Side-chain variants of a nanobody against a DUF2750 protein

The target was a bacterial protein containing a DUF2750 domain. Its site combined an acidic helical stretch with neighboring strands and a loop, placing hydrophobic side chains among many carboxylates.

Target sequence: MTKLTADIKANSELFVEETKDTQQVWGLCNEEGDWLSVDSSEFEESEVMPFWSNEADAAVHCVDEWAEFSAVMIPLDVFVEDWMITLAEDGVLVGLNWTAQLEGSEVEPSDVAKMYL

Starting nanobody sequence: QVQLVESGGGLVQAGGSLRLSCAASGFTYRHDTDAWFRRAPGKEREFVAAIDILLGWTYYTDSVKGRFTISRDHAKNTVSLQMNSLRPEDTAVYYCARKRRFYLKLTAENFDYWGQGTRVTVSA

A model of the two together, with the target as the first chain:
Amino acid sequence: MTKLTADIKANSELFVEETKDTQQVWGLCNEEGDWLSVDSSEFEESEVMPFWSNEADAAVHCVDEWAEFSAVMIPLDVFVEDWMITLAEDGVLVGLNWTAQLEGSEVEPSDVAKMYL
Amino acid sequence: QVQLVESGGGLVQAGGSLRLSCAASGFTYRHDTDAWFRRAPGKEREFVAAIDILLGWTYYTDSVKGRFTISRDHAKNTVSLQMNSLRPEDTAVYYCARKRRFYLKLTAENFDYWGQGTRVTVSA
């Protein structure tokens, strides 16, 4: 049973709480090493890479056109200290705990990193 | 100064084995992807194998699956390509490469750093 709701802000806060507890972040990656990203709904010409704070909430998306992807664990320290820097350099936004309907925040990587200070 | 240096190339008979090594120096710690590409005479560079430093996942082009094994020694900052059951069509200059942006595809234009290459010749 997912804890994600229609409250987008609460879902983003849950991301930080659960990842601090588990030290795990989940993204979507296929067998060829491609990580899923999508066009931003808020900013033209921007991409967003979504992540989830638990495996099940990520895995529900691995259907239909995304069936080739799997939920893959990323250590929290790697996510914050390496991935946020790399994504910021390339102008790629971060999605936090998007719902099964793909609703959720699009956050600057530097702002994501600040959530763990 | 950032460098990738390949070694281990040479002449080998078909069916034989060869192990290539790539030593990296001058790199700051990053979660990069290391790969081998090859260029046969008169052809474009083609992807051979890659290893994801963070996840340890390996990727291979179809023609080398089951014959080649990529591995990394993190302590020595080296990546190796064990090539078994070699065929004349494996004859090429082999290049070690490193990709900084983990999310980009495994195509040559996405690799930021390249070695000078080591020649492998497989005789019939």

Every structure and binding outcome here was predicted by computation, and none was measured. Residues are numbered sequentially along each chain, without an antibody numbering scheme. Each variant was made from the running best and compared with it.

Variant Y103L was predicted to bind more loosely than the starting design. In the binder's CDR3, Tyr103 had rested against target Met49, Leu87 and Asp90 and hydrogen-bonded to Asp90. Leucine offers neither a ring nor a hydroxyl, which may explain the loss, although the variant could not be placed reliably on the target.

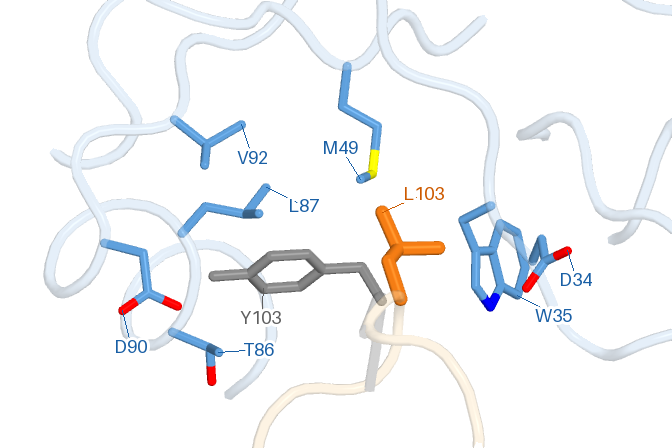
Y103L laid onto the earlier pose, with the old side chain gray, the new one orange and target residues, including Met49, Leu87 and Asp90, blue. Here and below, any dashes link polar atoms that lie close in one sampled model; the description keeps to bonds found in a majority of the models.

With H31K in place, the running best was expected to remain the better binder. His31 in CDR1 had lain against target Asp82. Lysine might seem a natural partner for an aspartate, but it yielded no dependable pose, so the compact shape of histidine may have mattered more than charge.

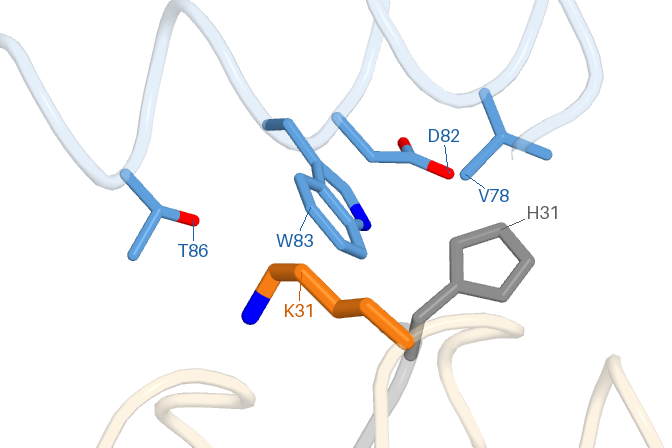
H31K beside target Val78, Asp82 and Trp83.

Consider F102W, which left predicted binding about the same. Phe102 in CDR3 had touched target Trp35, Met49, Trp83, Thr86 and Leu87. Tryptophan kept all but Thr86, while binder Arg101 stopped packing against target Asp90. The larger ring apparently fitted without adding anything, and the mutation was not kept.

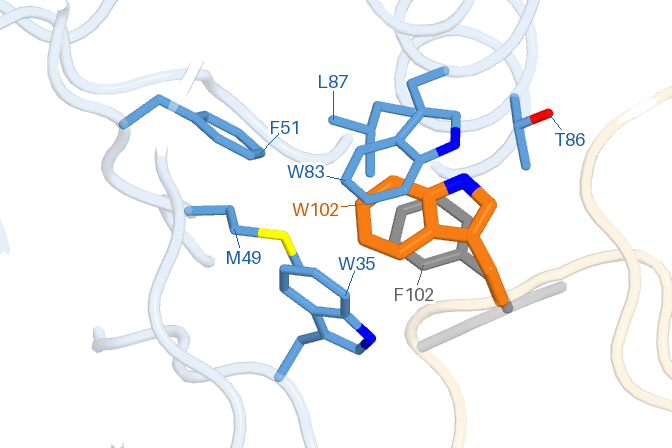
F102W among target Trp35, Met49, Trp83 and Leu87.

Variant Y103A was modeled as a looser binder than the running best, with no trustworthy pose. A methyl group could hardly replace the tyrosine's contacts with target Met49 and Leu87, and it could not hydrogen-bond to Asp90.

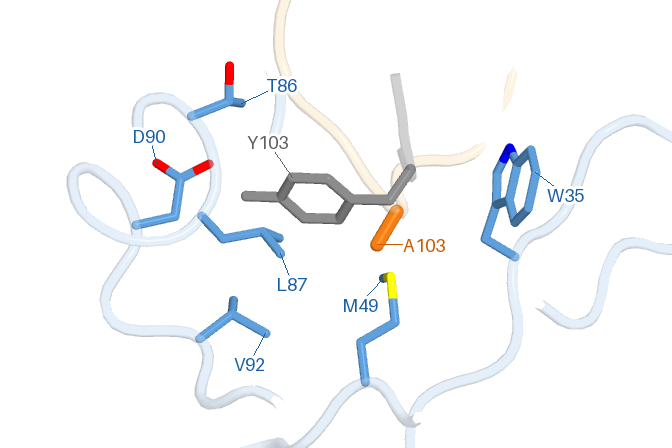
Y103A laid onto the earlier pose, near target Met49, Leu87 and Asp90.

If L55I went ahead, the running best would be roughly matched in predicted binding. Leu55 in CDR2 only grazed target Trp35, Val72 and Met73. Isoleucine settled against Val72, but moving a methyl branch seemed too small a change to matter, and leucine stayed.

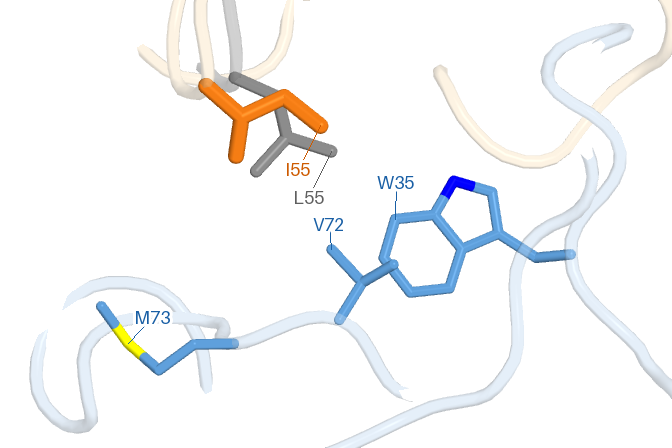
L55I beside target Trp35, Val72 and Met73.

Consider F102A, which improved predicted binding and became the running best. Alanine gave up the phenylalanine's broad hydrophobic contact and merely brushed target Gly33, Trp35 and Trp83. Its neighbors gained, however: binder Tyr103 now reached target Trp35 and Trp83, and binder Arg101 formed a salt bridge with target Glu89. A bulky ring at 102, whether phenylalanine or tryptophan, probably occupied space that the tyrosine could use to better effect.

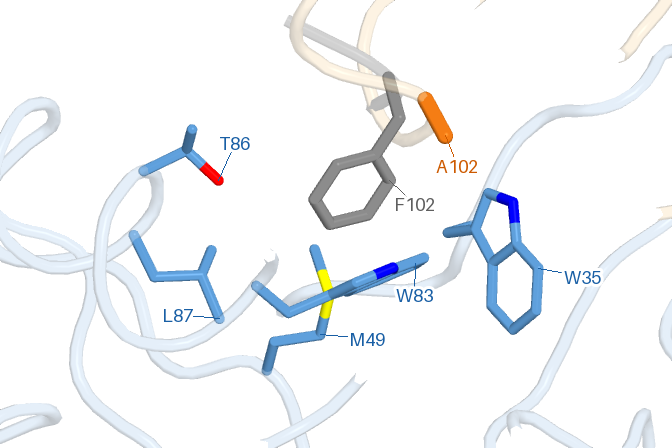
F102A among target Trp35, Met49, Trp83 and Thr86.

Variant H31L was computed to bind less tightly than the new running best. Binder His31 now leaned on target Trp83, whereas the leucine variant had no reliable placement. Since lysine had also fared worse, the position may favor a flat, polar ring over either a charged or an aliphatic chain.

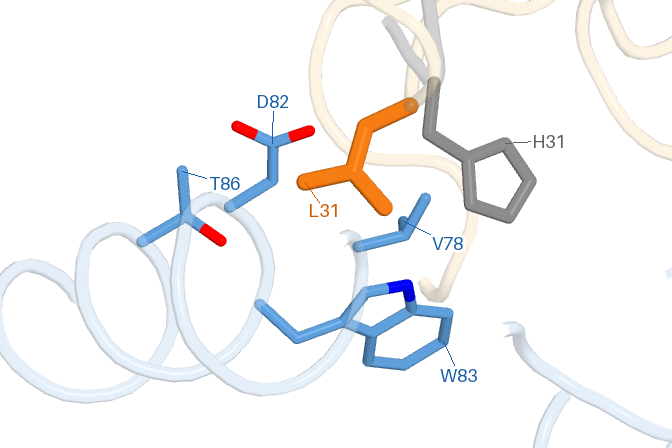
H31L near target Asp82, Trp83 and Thr86.

With R101L and Y103R together, the running best was predicted to remain by far the better binder. Binder Arg101 had formed salt bridges with target Glu89 and Asp90, while Tyr103 covered the hydrophobic patch and hydrogen-bonded to target Thr86 and Asp90. No convincing pose emerged. Moving the positive charge along the loop apparently could not replace these interactions, though the cost of each mutation was not separable.

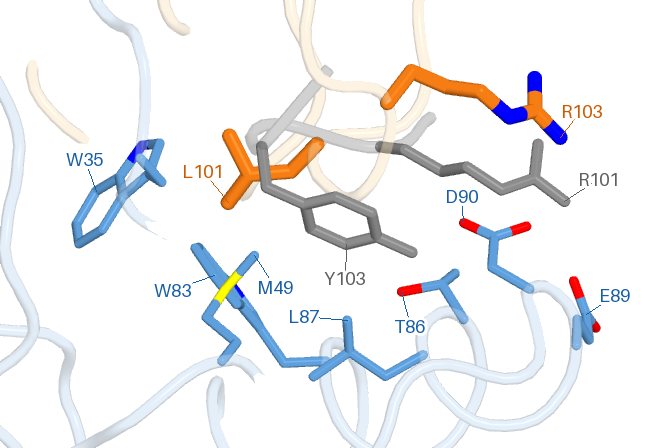
R101L and Y103R laid onto the earlier pose, near target Trp83, Glu89 and Asp90.

Consider Y59K with A102R, which greatly worsened modeled binding and left the pose uncertain. Binder Tyr59 had lain against Glu32 and Gly33 of the target loop, and Ala102 had sat lightly beside target Trp35 and Trp83. Arginine may have crowded that hydrophobic patch, but the loss of the ring at 59 could equally have contributed.

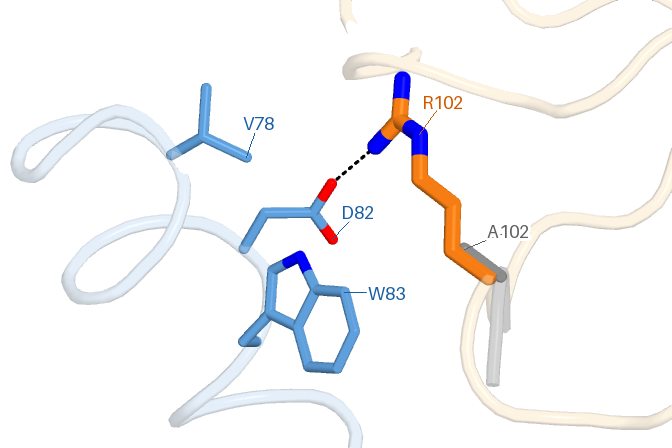
A102R near target Val78, Asp82 and Trp83.

Variant Y103F was predicted to bind far more loosely than the running best. The mutation removed only the hydroxyl, the group through which the tyrosine side chain hydrogen-bonded to target Thr86 and Asp90, yet no secure pose remained. This clean comparison suggested that the ring alone was insufficient and that its polar tip anchored it against the helix.

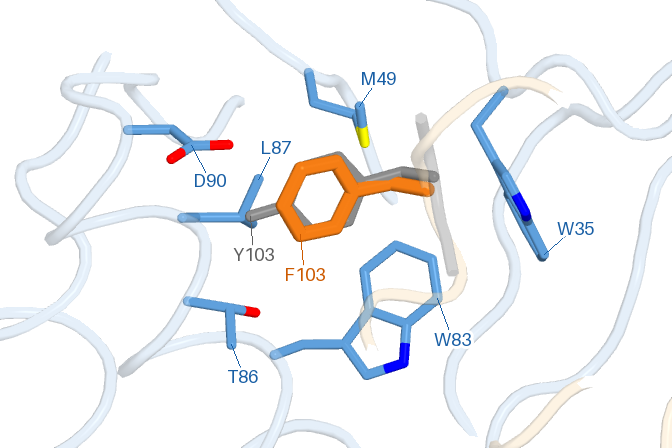
Y103F among target Trp35, Trp83, Thr86 and Asp90.

If Y29S and Y103W went ahead, the running best would still be the better binder by prediction. Binder Ser29 hydrogen-bonded to target Asp82, which Tyr29 had scarcely reached. Binder Trp103 kept the hydrophobic contacts and a hydrogen bond to target Asp90, but lost the hydrogen bonding to Thr86. Binder Arg101 also lost its salt bridge to target Glu89, while binder Leu55 and Ala102 gained packing. Tryptophan looked like a partial substitute, although its effect was not isolated.

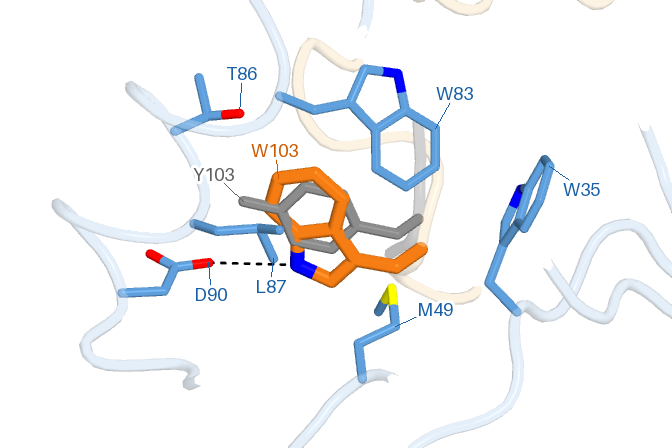
Y103W among target Trp35, Met49, Thr86 and Asp90.

Consider W57F, which made little difference to computed binding and was not retained. Trp57 in CDR2 had spanned target Cys29 and Val72, whereas phenylalanine reached only Val72. Binder Tyr59 and Ala102 gained contact with target Glu31 and Trp83, respectively, and binder Arg30 lost a backbone hydrogen bond to target Asp82. The gains and losses may have canceled.

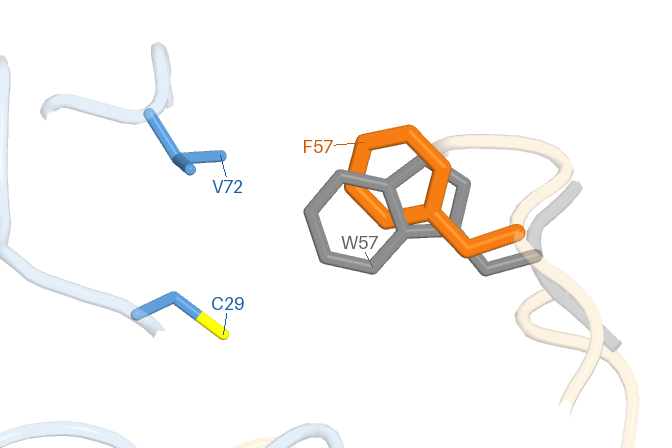
W57F beside target Cys29 and Val72.

Variant L55M was predicted to bind on a par with the running best, so leucine again stayed. Like isoleucine, methionine turned a glancing contact with target Val72 into a closer one. That contact alone appeared to be worth little.

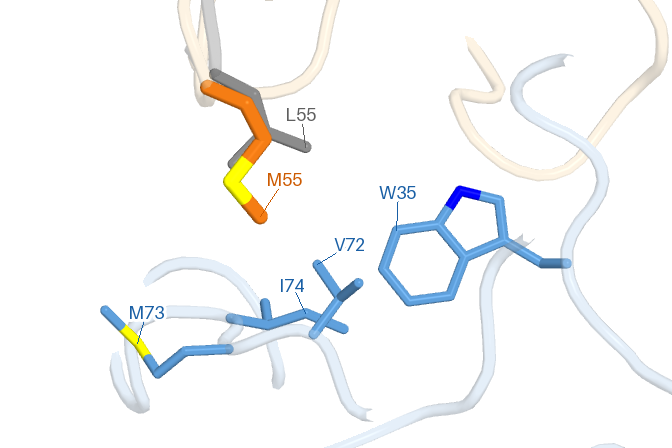
L55M near target Trp35, Val72 and Met73.

With L55Y, the running best was far outperformed in predicted binding, and the mutation was carried forward. Where leucine had hardly engaged the surface, tyrosine packed against target Trp35 and Val72 and hydrogen-bonded to the backbone of Met73, although binder Leu54 lost contact with target Pro75. Isoleucine and methionine had also reached Val72 without benefit, so the gain probably came from the broader ring, its hydroxyl or both. An exposed strand backbone offers polar partners that aliphatic side chains cannot use.

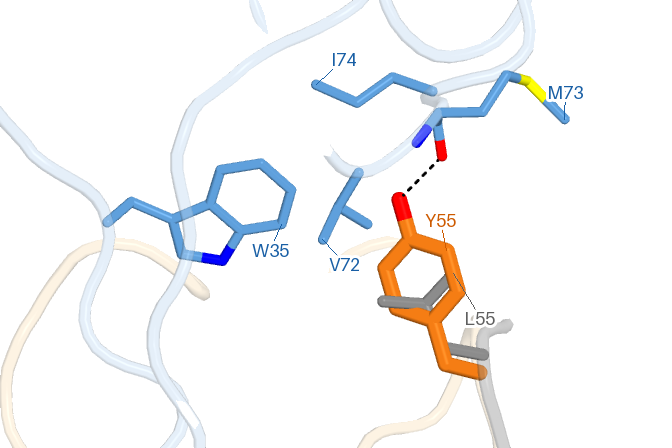
L55Y beside target Trp35, Val72, Met73 and Ile74.

Consider R100F with L104G, which improved modeled binding and gave the next running best. Binder Arg100 surrendered its salt bridge with target Glu89. Phe100 made no lasting target contact, nor did either residue at 104. Elsewhere, binder Leu54 regained target Pro75, and the backbone of binder Ala102 hydrogen-bonded to target Trp35. In CDR1, Tyr29 lost its packing against target Asp82, and Arg30 lost a salt bridge to target Asp77 and a backbone hydrogen bond to Asp82. These contacts did not clearly explain the gain. CDR3 may have settled differently, but neither mutation could be credited alone.

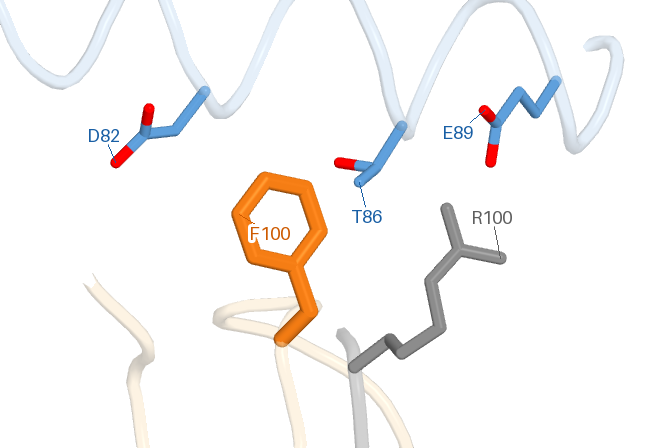
R100F near target Asp82, Thr86 and Glu89.

Variant K105R was expected to bind more loosely than the running best. Lys105 in CDR3 had formed a salt bridge with target Asp34, whereas arginine found no stable partner. The charge was unchanged, so the broader guanidinium group presumably suited the local geometry less well.

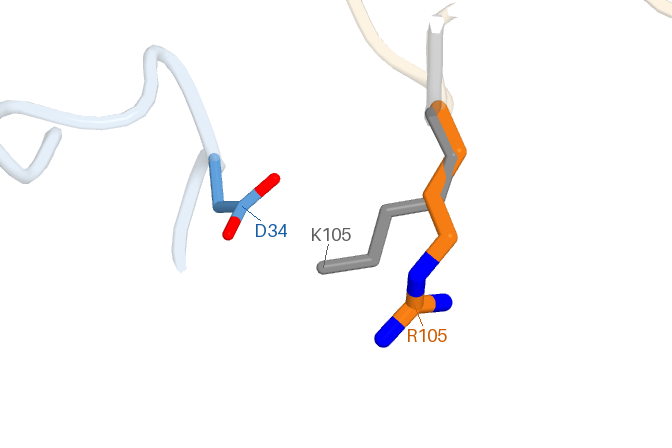
K105R beside target Asp34.

If A102L and Y103T went ahead, the running best would remain much the better binder in the prediction. Binder Ala102 had contacted target Trp35 and Trp83, while Tyr103 stretched across the hydrophobic patch to target Asp90. The variant could not be positioned with confidence. It restored bulk at 102 and shortened 103, and the loss was consistent with the single mutations at both positions.

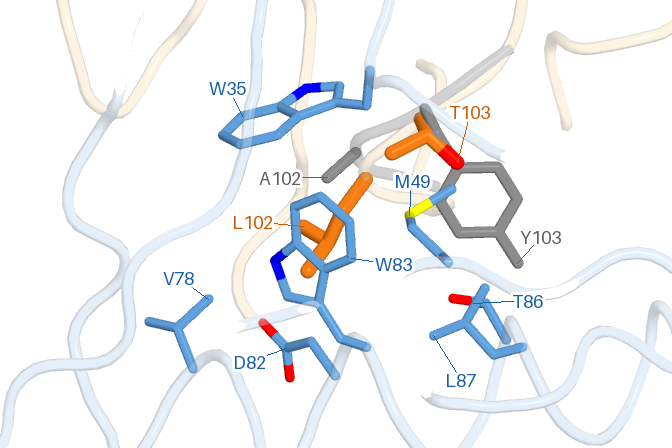
A102L and Y103T laid onto the earlier pose, near target Trp35, Trp83 and Leu87.

Consider R30L with Y55F, which sharply worsened predicted binding and gave no reliable pose. Binder Arg30 had formed salt bridges with target Glu81 and Asp82, touched Val78 and hydrogen-bonded to the backbone of Asp77. Leucine could not supply that polar chemistry, and phenylalanine at 55 lacked the hydroxyl that had reached target Met73. Either loss, or both, could have been responsible.

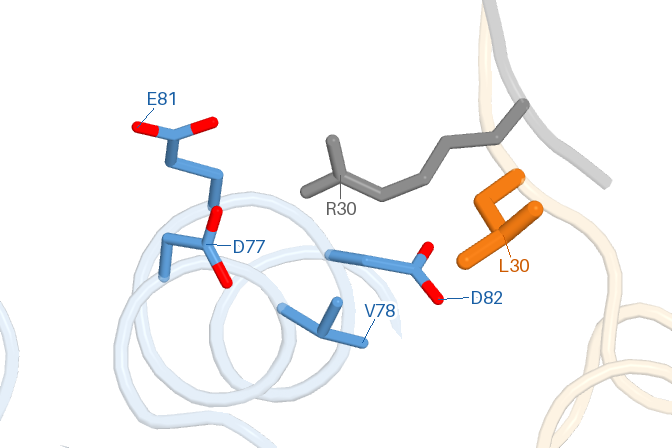
R30L near target Asp77, Val78, Glu81 and Asp82.

The best design overall carried L55Y, R100F, F102A and L104G. It was predicted to bind far better than the start, and its interface was modeled with confidence.

Final nanobody sequence: QVQLVESGGGLVQAGGSLRLSCAASGFTYRHDTDAWFRRAPGKEREFVAAIDILYGWTYYTDSVKGRFTISRDHAKNTVSLQMNSLRPEDTAVYYCARKFRAYGKLTAENFDYWGQGTRVTVSA

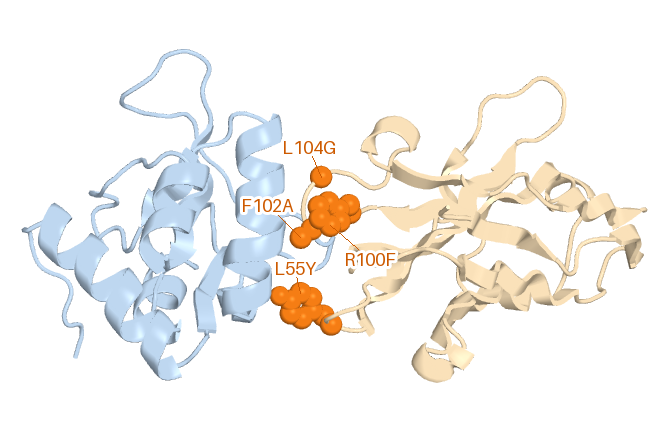
The whole final complex, with the target pale blue, the binder pale orange and the side chains that differ from the start as orange spheres.

On this target, the predictions favored aromatic side chains that could also hydrogen-bond. Binder Tyr103 covered target Trp35, Met49, Trp83 and Leu87 while bonding to Thr86 and Asp90, and it did best beside a small alanine at 102. Binder Tyr55 played a similar part at target Val72 and Met73, flanked by packing from binder Leu54, Trp57 and Tyr59, with phenylalanine tolerated at 57. Around this core, basic side chains met the target's acids: binder Arg30 paired with Glu81 and Asp82, Arg101 with Glu89 and Asp90, and Lys105 with Asp34.

The predictions disfavored every tested replacement of binder Tyr103, even phenylalanine, as well as bulk at 102 and lysine or leucine in place of His31. They also favored well-placed charge over charge in general, since arginine did not stand in for Lys105, whereas Arg100 could be given up when phenylalanine there accompanied glycine at 104.